# Substitutions in an antibody Fv against an Asgard HTH crp-type domain

The target, an HTH crp-type domain-containing protein from the Asgard group (possibly a single domain of it): MTMIQELLLVNITKNCFSTYSSRLIFTLISKSDFCTRNELADWTGFSSITISRYVQEFGKASLIENAPGIVYLSDFGKKVFESLGDLFQKEIEIANNINYDL

The starting antibody Fv: VH: EVQLQESGPGLVQPSQSLSITCTVSGFSLSDYSVHWVRQSPGKGLEWLGVIEDNGDLYYNAAFISRLSISKDNSKSQVFFKMNSLQTNDTAIYFCVRITPGERGFGYWGQGTLVTVSA VL: DVLMTQTPLSLPVSLGDQASISCRSSQTFQTSNGVNLLEWYLQKPGQSPKLLIYKVSNRASGVPDRFSGSGSGTDFTLKISRVEAADLGVYYCFQVNKDTTTFGGGTKLEIK

A model of the two together, with the target as the first chain:
């Protein structure tokens, strides 16, 4: 990993993944093929405002793609999630216990 | 029970604006996006745009210059406005919502026919 | 833009026949996980469209198993194994991606 890549990941972590809520939301987007903001709210219990704020922040950082009504990780976001895997360890465990179908 | 119902003017003259109201029940507009689709004899179904739960807007590029969507969450109403209508804008206009899990358009209004005629 | 081209425009059948409807995209449209967000809808006369298939091959709730979807890349197909009178109408494919969201032009399934 180059120095430039390390600095980029540190900046992304500070700007996008500083809270439990941000890390959980990003992990849930990563673990689904695609999802809606409504599903993120149902899965987490967070308000629609909270979901929308984090989704917007992830979009500004090019971590996700927005299509009408759905969100999913961009190629860059997928690489960031894989590179920062240890950061998301607790959130991955929580996500594994969520009932995504209902 | 999830329901959507469109209310529009029926007849519109060329160059005028179209306004349609979609009234929803059984869900909150702060939780779900509402999409707009029209159906015409010449082009079949066309996706026009969406207002997201958070108020974000996406429009079909072919309509972006004359289409405006807004909503009032407290009234459970979504407002569709399209300017500069021409005769080829004659269509049935639908508001639609996704089905959770499937994420396809599972809930459609009955549609409102808009005829653009001199 | 991703254009969706359906063939045929009209498909006359006898009841009990197998029917096959094609939808072709002008370019690939996949999520980062390689998923095509492709759907099929049936609109019967005087009714709103009804979702039949989502995510290429998954039947929506209440849709009979004589409907099947398949495809990859730019080529997608809806098959109806034994056409019934309730299946007559216009079929549309539909795609969602980050840049565009597009219906196909429609295929009318009608009696010979």
């Amino acid at each position: 990993m180059t120095m430039i890549q390390e600095l980029l990941l540190v900046n992304i972590t500070k700007n996008c993944f500083s809270t439990y809520s941000s890390r959980l939301i990003f992990t849930l987007i990563s673990k689904s093929d695609f999802c809606t903001r409504n599903e993120l709210a149902d899965w987490t219990g967070f308000s629609s405002i909270t979901i929308s704020r984090y989704v917007q922040e992830f979009g500004k950082a090019s971590l996700i793609e927005n299509a009408p009504g759905i969100v999913y990780l961009s190629d860059f976001g997928k690489k960031v999630f894989e590179s920062l895997g240890d950061l998301f360890q607790k959130e991955i465990e929580i996500a594994n216990n969520i009932n995504y179908d209902l | 029970e999830v329901q959507l119902q469109e209310s529009g003017p029926g007849l519109v003259q060329p160059s005028q604006s179209l306004s349609i109201t979609c009234t929803v029940s059984g869900f909150s507009l702060s939780d779900y996006s509402v999409h707009w689709v029209r159906q015409s004899p010449g082009k079949g179904l066309e996706w026009l745009g969406v207002i997201e739960d958070n108020g974000d807007l996406y429009y079909n590029a072919a309509f972006i210059s004359r289409l405006s969507i807004s909503k009032d969450n407290s009234k459970s109403q979504v407002f569709f406005k399209m300017n500069s209508l021409q005769t080829n804008d004659t269509a049935i206009y639908f508001c639609v919502r996704i089905t959770p899990g499937e994420r396809g358009f599972g809930y459609w209004g009955q549609g409102t026919l808009v005829t653009v005629s001199a | 833009d991703v254009l969706m081209t359906q063939t045929p425009l009209s498909l006359p059948v006898s009841l009990g026949d197998q029917a096959s409807i094609s939808c072709r995209s002008s370019q690939t449209f996949q999520t980062s996980n390689g998923v095509n967000l492709l759907e099929w809808y049936l609109q019967k006369p005087g009714q709103s469209p009804k979702l039949l298939i989502y995510k290429v091959s998954n039947r929506a709730s209440g849709v009979p198993d004589r409907f099947s979807g398949s495809g990859s890349g730019t080529d997608f197909t809806l098959k109806i194994s034994r056409v019934e009178a309730a299946d007559l109408g216009v079929y549309y494919c539909f795609q969602v991606n980050k840049d565009t969201t597009t219906f196909g032009g429609g295929t009318k399934l009608e009696i010979k």

The site combined helices, strands and loops. One stretch, from Asp33 to Glu39, set the aromatic Phe34 among charged and polar side chains. Another ran from Glu65 to Tyr72, with Pro68 in a loop between strands. VH faced mainly Thr36 to Glu39 and the Pro68 loop, while VL faced Asp33, Phe34, Ile70 and Tyr72.

Nothing was measured in the laboratory: all structures and effects on binding were predicted by a model. Each trial altered the template, meaning the best design up to that point, and was compared with it. Antibody residues are marked VH or VL and numbered sequentially along each chain; unmarked residues belong to the target.

## Trial 1: VL L37Q

The VL L37Q variant's affinity was estimated to be lower than the template's. VL Leu37, in CDR-L1, had rested against Phe34 and Ile70, and the variant could not be placed reliably. A polar amide was probably a poor partner for these nonpolar side chains.

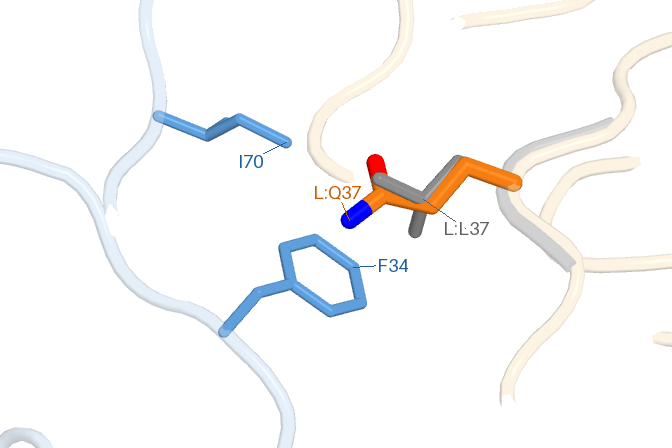
VL L37Q is overlaid on the template's pose near Phe34 and Ile70, with the old side chain gray, the new one orange and target residues blue. These views use one predicted model apiece and draw its polar contacts as dashes; the discussion ignores those that don't recur across predictions.

## Trial 2: VH R103G

Against VH R103G, the predicted binding advantage went to the template. VH Arg103, in CDR-H3, had hydrogen-bonded to the Phe34 backbone, lain against Phe34 and Thr36, and formed a salt bridge with Glu39. Glycine had no side chain for these jobs, which may explain why no dependable complex emerged.

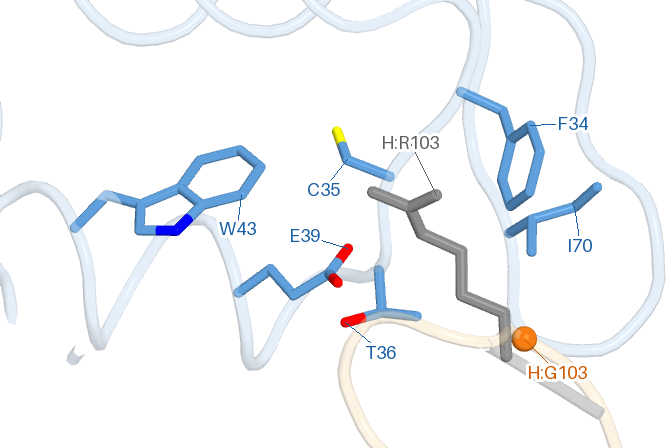
VH R103G is shown with Phe34, Thr36 and Glu39.

## Trial 3: VH R103D

Modelled binding for VH R103D seemed weaker than for the template, and its pose was uncertain. Aspartate shortened the side chain and reversed its charge near Glu39, plausibly exchanging attraction for repulsion.

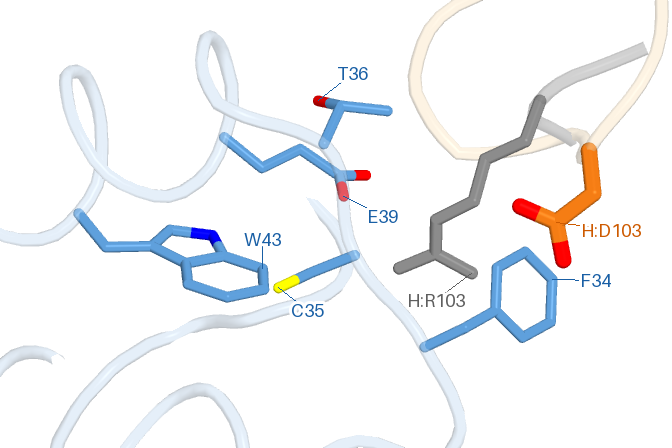
VH R103D is overlaid on the template's pose beside Phe34, Thr36 and Glu39.

## Trial 4: VL T31P

Affinity with VL T31P was estimated to fall below the template's. VL Thr31, in CDR-L1, had leaned on Tyr72; the proline variant had no trustworthy placement. Proline restricts the backbone and lacks an amide hydrogen, so it may have distorted the loop.

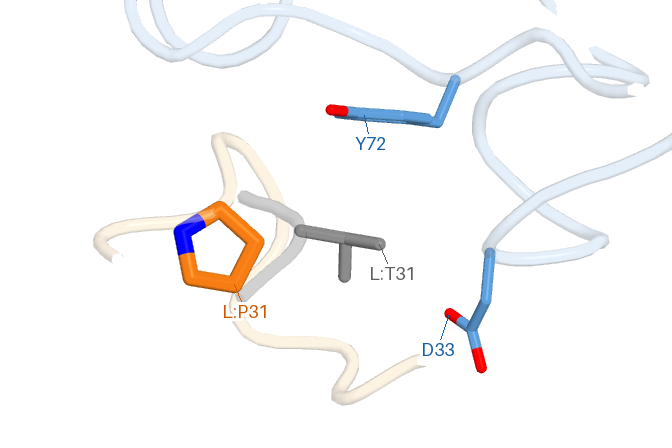
VL T31P is shown near Asp33 and Tyr72.

## Trial 5: VH H35L

Between VH H35L and the template, predicted binding favored the template. VH His35, in CDR-H1, had met Pro68 alongside VH Trp47 and VH Val50. With leucine, the binding geometry was unresolved. A flat ring may have fitted against the proline better than a branched chain did.

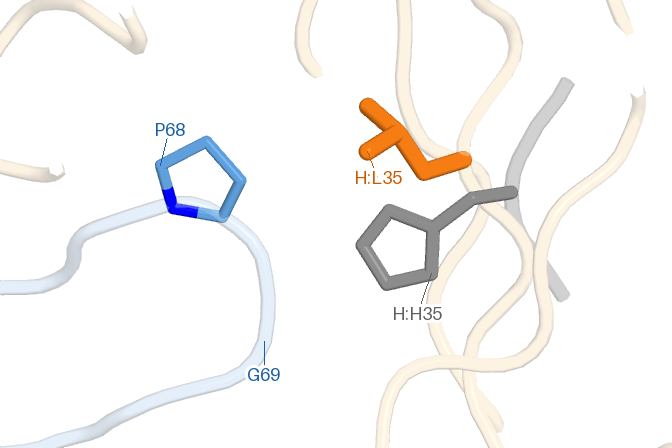
VH H35L is shown beside Pro68 and Gly69.

## Trial 6: VH R103S

Computed binding for VH R103S appeared weaker than for the template, again without a credible pose. Serine can donate a hydrogen bond, but it is short and neutral. Together with glycine and aspartate, it suggested that arginine's reach and positive charge mattered near Phe34 and Glu39.

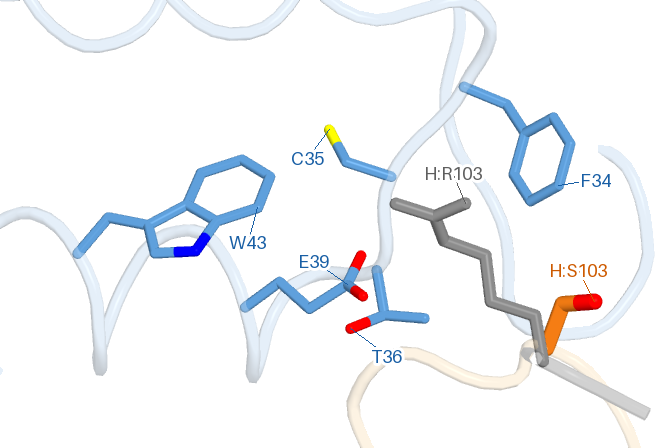
VH R103S is shown with Phe34, Thr36 and Glu39.

## Trial 7: VL T31W

The VL T31W variant was estimated to have lower affinity than the template. Threonine's contact with Tyr72 might have invited an aromatic partner, yet the model could not settle on a complex. The large indole may have crowded the space.

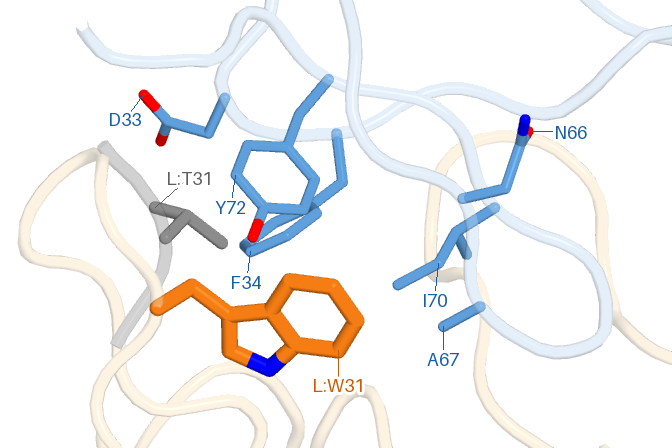
VL T31W is shown among Phe34, Ile70 and Tyr72.

## Trial 8: VH G101A

With VH G101A, the template kept the advantage in predicted binding. VH Gly101, in CDR-H3, had hydrogen-bonded to Glu39 through its backbone; the variant's position remained in doubt. Alanine retains that backbone, so its methyl group may have clashed or disfavored a turn accessible to glycine.

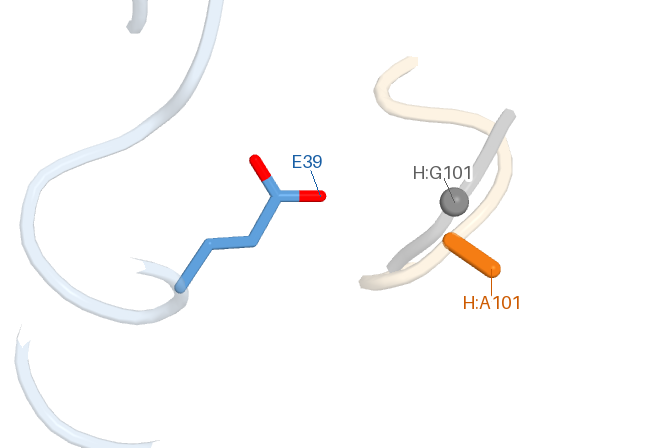
VH G101A is shown next to Glu39.

## Trial 9: VH Y58F

Modelled binding for VH Y58F seemed stronger than for the template. VH Tyr58, in CDR-H2, had only grazed Asn66, whereas phenylalanine lay against Asn66, Ala67 and Pro68. Removing the hydroxyl probably let the ring settle onto this partly nonpolar surface. VL Ser32 also gained a backbone hydrogen bond to Lys78. The variant became the template.

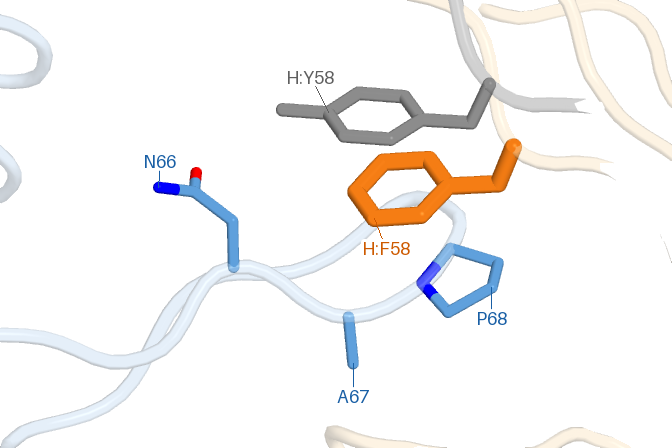
VH Y58F is shown with Asn66, Ala67 and Pro68.

## Trial 10: VH N54D

The VH N54D variant's affinity was estimated to be close to the template's. VH Asn54, in CDR-H2, had scarcely reached Arg37 and Ser52. Aspartate formed a salt bridge with Arg37, as did VH Glu52, and VH Arg103 gained contact with Thr36. The cost of stripping water from the charges may have offset their attraction. The substitution was not kept.

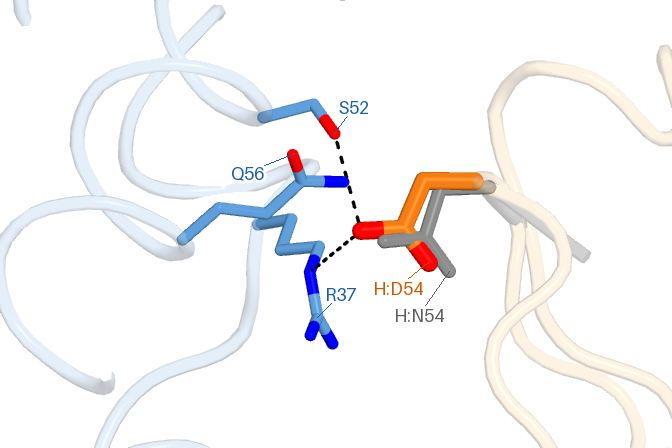
VH N54D is shown near Arg37, Ser52 and Gln56.

## Trial 11: VH S30G

VH S30G and the template tied in predicted binding. In this template, VH Ser30 of CDR-H1 only brushed Ser48, and glycine did likewise. The side chain apparently contributed little, and the template stood.

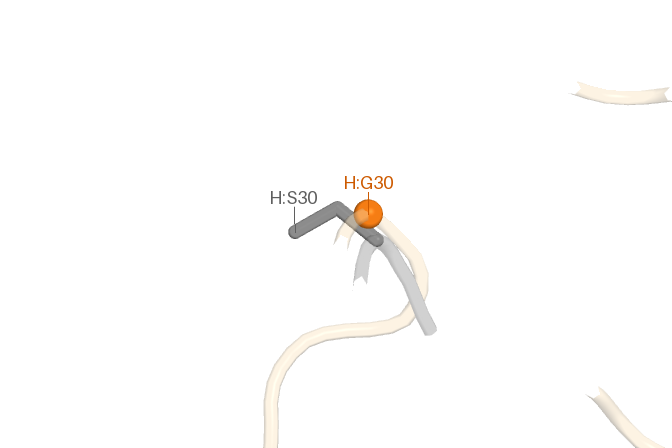
VH S30G is shown with no target residue close enough to be drawn.

## Trial 12: VL T31I

Computed binding for VL T31I appeared stronger than for the template. Isoleucine preserved threonine's contact with Tyr72 and also reached Phe34. It keeps threonine's branched shape with more hydrocarbon, which probably suited both rings without proline's constraint or tryptophan's bulk. Elsewhere, VL Asn33 gained a hydrogen bond to the Asp33 backbone, VL Lys98 met Ala67, and VH Arg103 met Thr36. The substitution was carried forward.

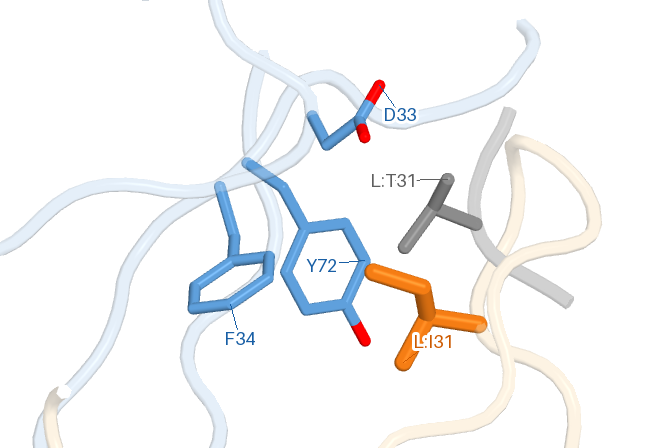
VL T31I is shown with Asp33, Phe34 and Tyr72.

## Trial 13: VL L37F and VL K55I

With VL L37F and VL K55I together, estimated affinity fell far below the template's, and no reliable pose was found. VL Leu37 had touched Phe34 and Ile70, while VL Lys55, in CDR-L2, had paired with Asp33 and lain against Phe34. Crowding by phenylalanine or loss of the lysine's charge could have been responsible; the trial did not separate them.

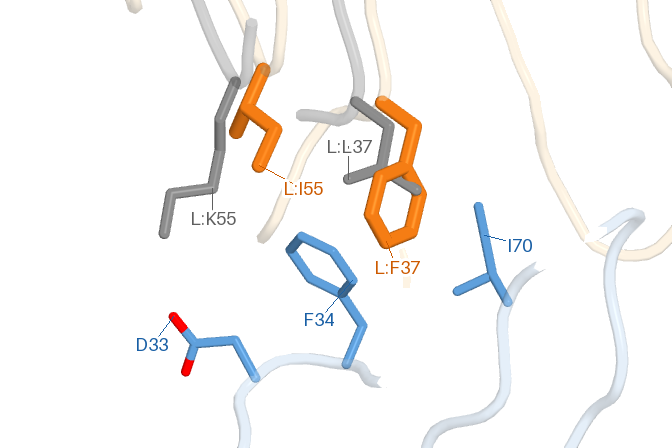
VL L37F and VL K55I are shown near Asp33, Phe34 and Ile70.

## Trial 14: VH E52I and VH R103F

Against the pair VH E52I and VH R103F, the template held a large advantage in predicted binding. VH Glu52, in CDR-H2, had hydrogen-bonded to the Gly69 backbone, and VH Arg103 had engaged Phe34, Thr36 and Glu39. Neither nonpolar replacement could supply those polar interactions, and the complex was poorly defined. The loss could not be assigned to either alone.

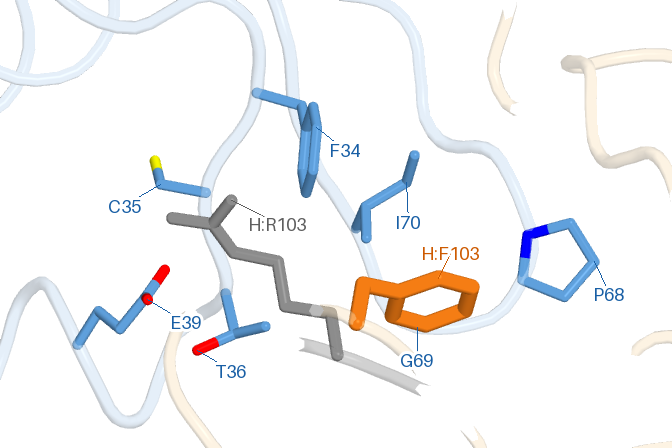
VH R103F is shown with Phe34, Thr36, Glu39 and Pro68.

## Trial 15: VL L37I

Modelled binding for VL L37I seemed far stronger than for the template. Leucine had touched Phe34 and Ile70, but isoleucine touched only Phe34, and VL Lys98 lost its contact with Ala67. The contacts therefore did not explain the gain. Branching nearer the backbone may have improved the fit while avoiding glutamine's polarity and phenylalanine's size. This variant became the template.

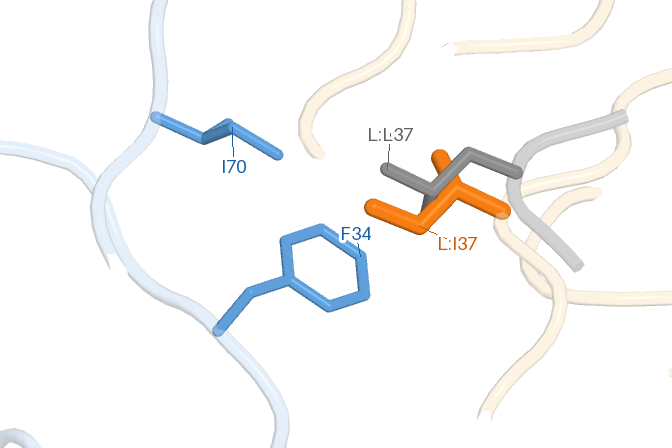
VL L37I is shown beside Phe34 and Ile70.

## Trial 16: VH N54E

Affinity with VH N54E was estimated to be about the same as the template's. Asparagine had made only glancing contact with Arg37 and Ser52, whereas glutamate rested on Ser52. VH Glu52 gained a salt bridge with Arg37 and VH Arg103 reached Cys35, but VH Asp53 lost both its packing and its salt bridge with Arg37. As with aspartate, extra negative charge brought no clear benefit, and the template was retained.

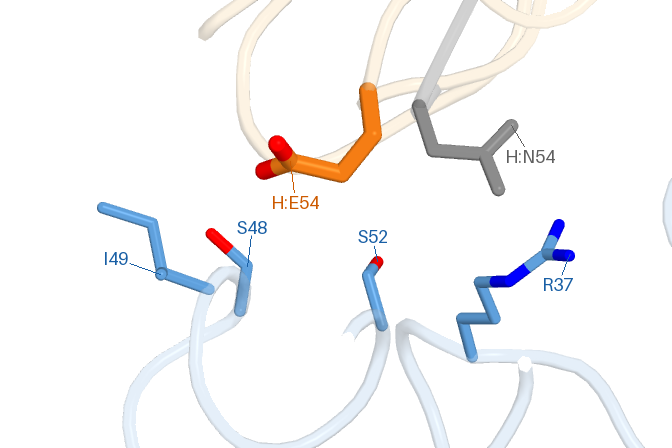
VH N54E is shown near Arg37, Ser48 and Ser52.

## Trial 17: VH Y32F and VH F58M

Between the template and the pair VH Y32F and VH F58M, predicted binding favored the variant. VH Phe32, in CDR-H1, still lay against Asn38 but lacked tyrosine's hydrogen bond to it. VH Met58 covered Asn66, Ala67 and Pro68, as phenylalanine had. New contacts joined VH Ile98 to Gly69, VH Pro100 to Glu39 and VH Arg103 to Cys35. The changes may have let CDR-H3 seat more closely, although neither could be credited alone. Both were kept.

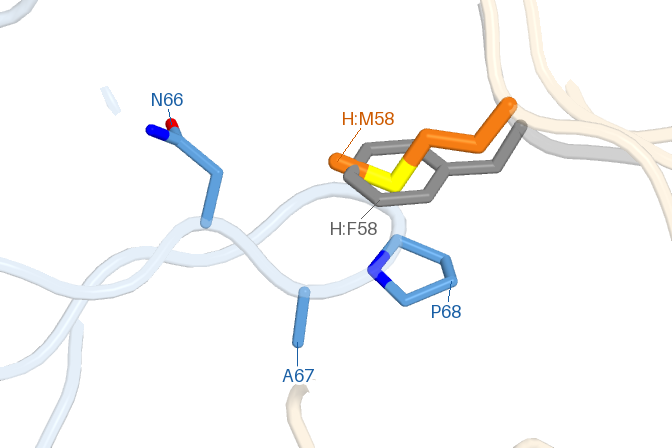
VH F58M is shown with Asn66, Ala67 and Pro68.

## What the target wanted from a binder

The best design overall was: VH: EVQLQESGPGLVQPSQSLSITCTVSGFSLSDFSVHWVRQSPGKGLEWLGVIEDNGDLMYNAAFISRLSISKDNSKSQVFFKMNSLQTNDTAIYFCVRITPGERGFGYWGQGTLVTVSA VL: DVLMTQTPLSLPVSLGDQASISCRSSQTFQISNGVNILEWYLQKPGQSPKLLIYKVSNRASGVPDRFSGSGSGTDFTLKISRVEAADLGVYYCFQVNKDTTTFGGGTKLEIK

It differed from the start by VH Y32F, VH Y58M, VL T31I and VL L37I. Its interface was modelled with confidence, and its predicted binding was far stronger than that of the starting Fv.

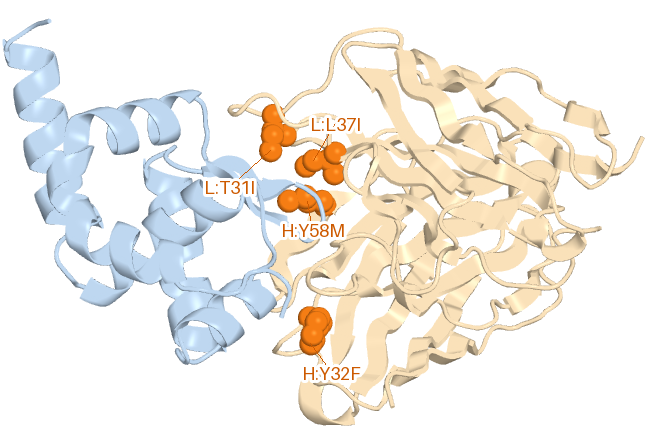
The whole final complex is shown with the target pale blue, the binder pale orange and the side chains that differ from the start as orange spheres.

The predictions favored medium-sized, branched hydrocarbons around Phe34: isoleucine at VL 37, and at VL 31, where it also reached Tyr72. Over Asn66 to Pro68, they favored a nonpolar side chain at VH 58, either phenylalanine or, alongside VH Phe32, methionine. VH His35, VH Trp47 and VH Val50 completed the contact with Pro68.

Polar partners accompanied this packing. The predictions favored keeping VH Arg103 for Glu39 and the Phe34 backbone, with glycine at VH 101. The final model also paired VL Lys55 with Asp33, and VH Glu52 and VH Asp53 with Arg37, although none of these was tested alone. An added acid at VH 54 or glycine at VH 30 made little predicted difference.

The predictions argued against replacing VH Arg103 with a short or acidic residue, or placing alanine at VH 101, leucine at VH 35, proline or tryptophan at VL 31, or glutamine at VL 37. They also disfavored the paired nonpolar substitutions that removed charged contacts. The modelled gains came from modest changes in nonpolar shape that left the charged side chains in place.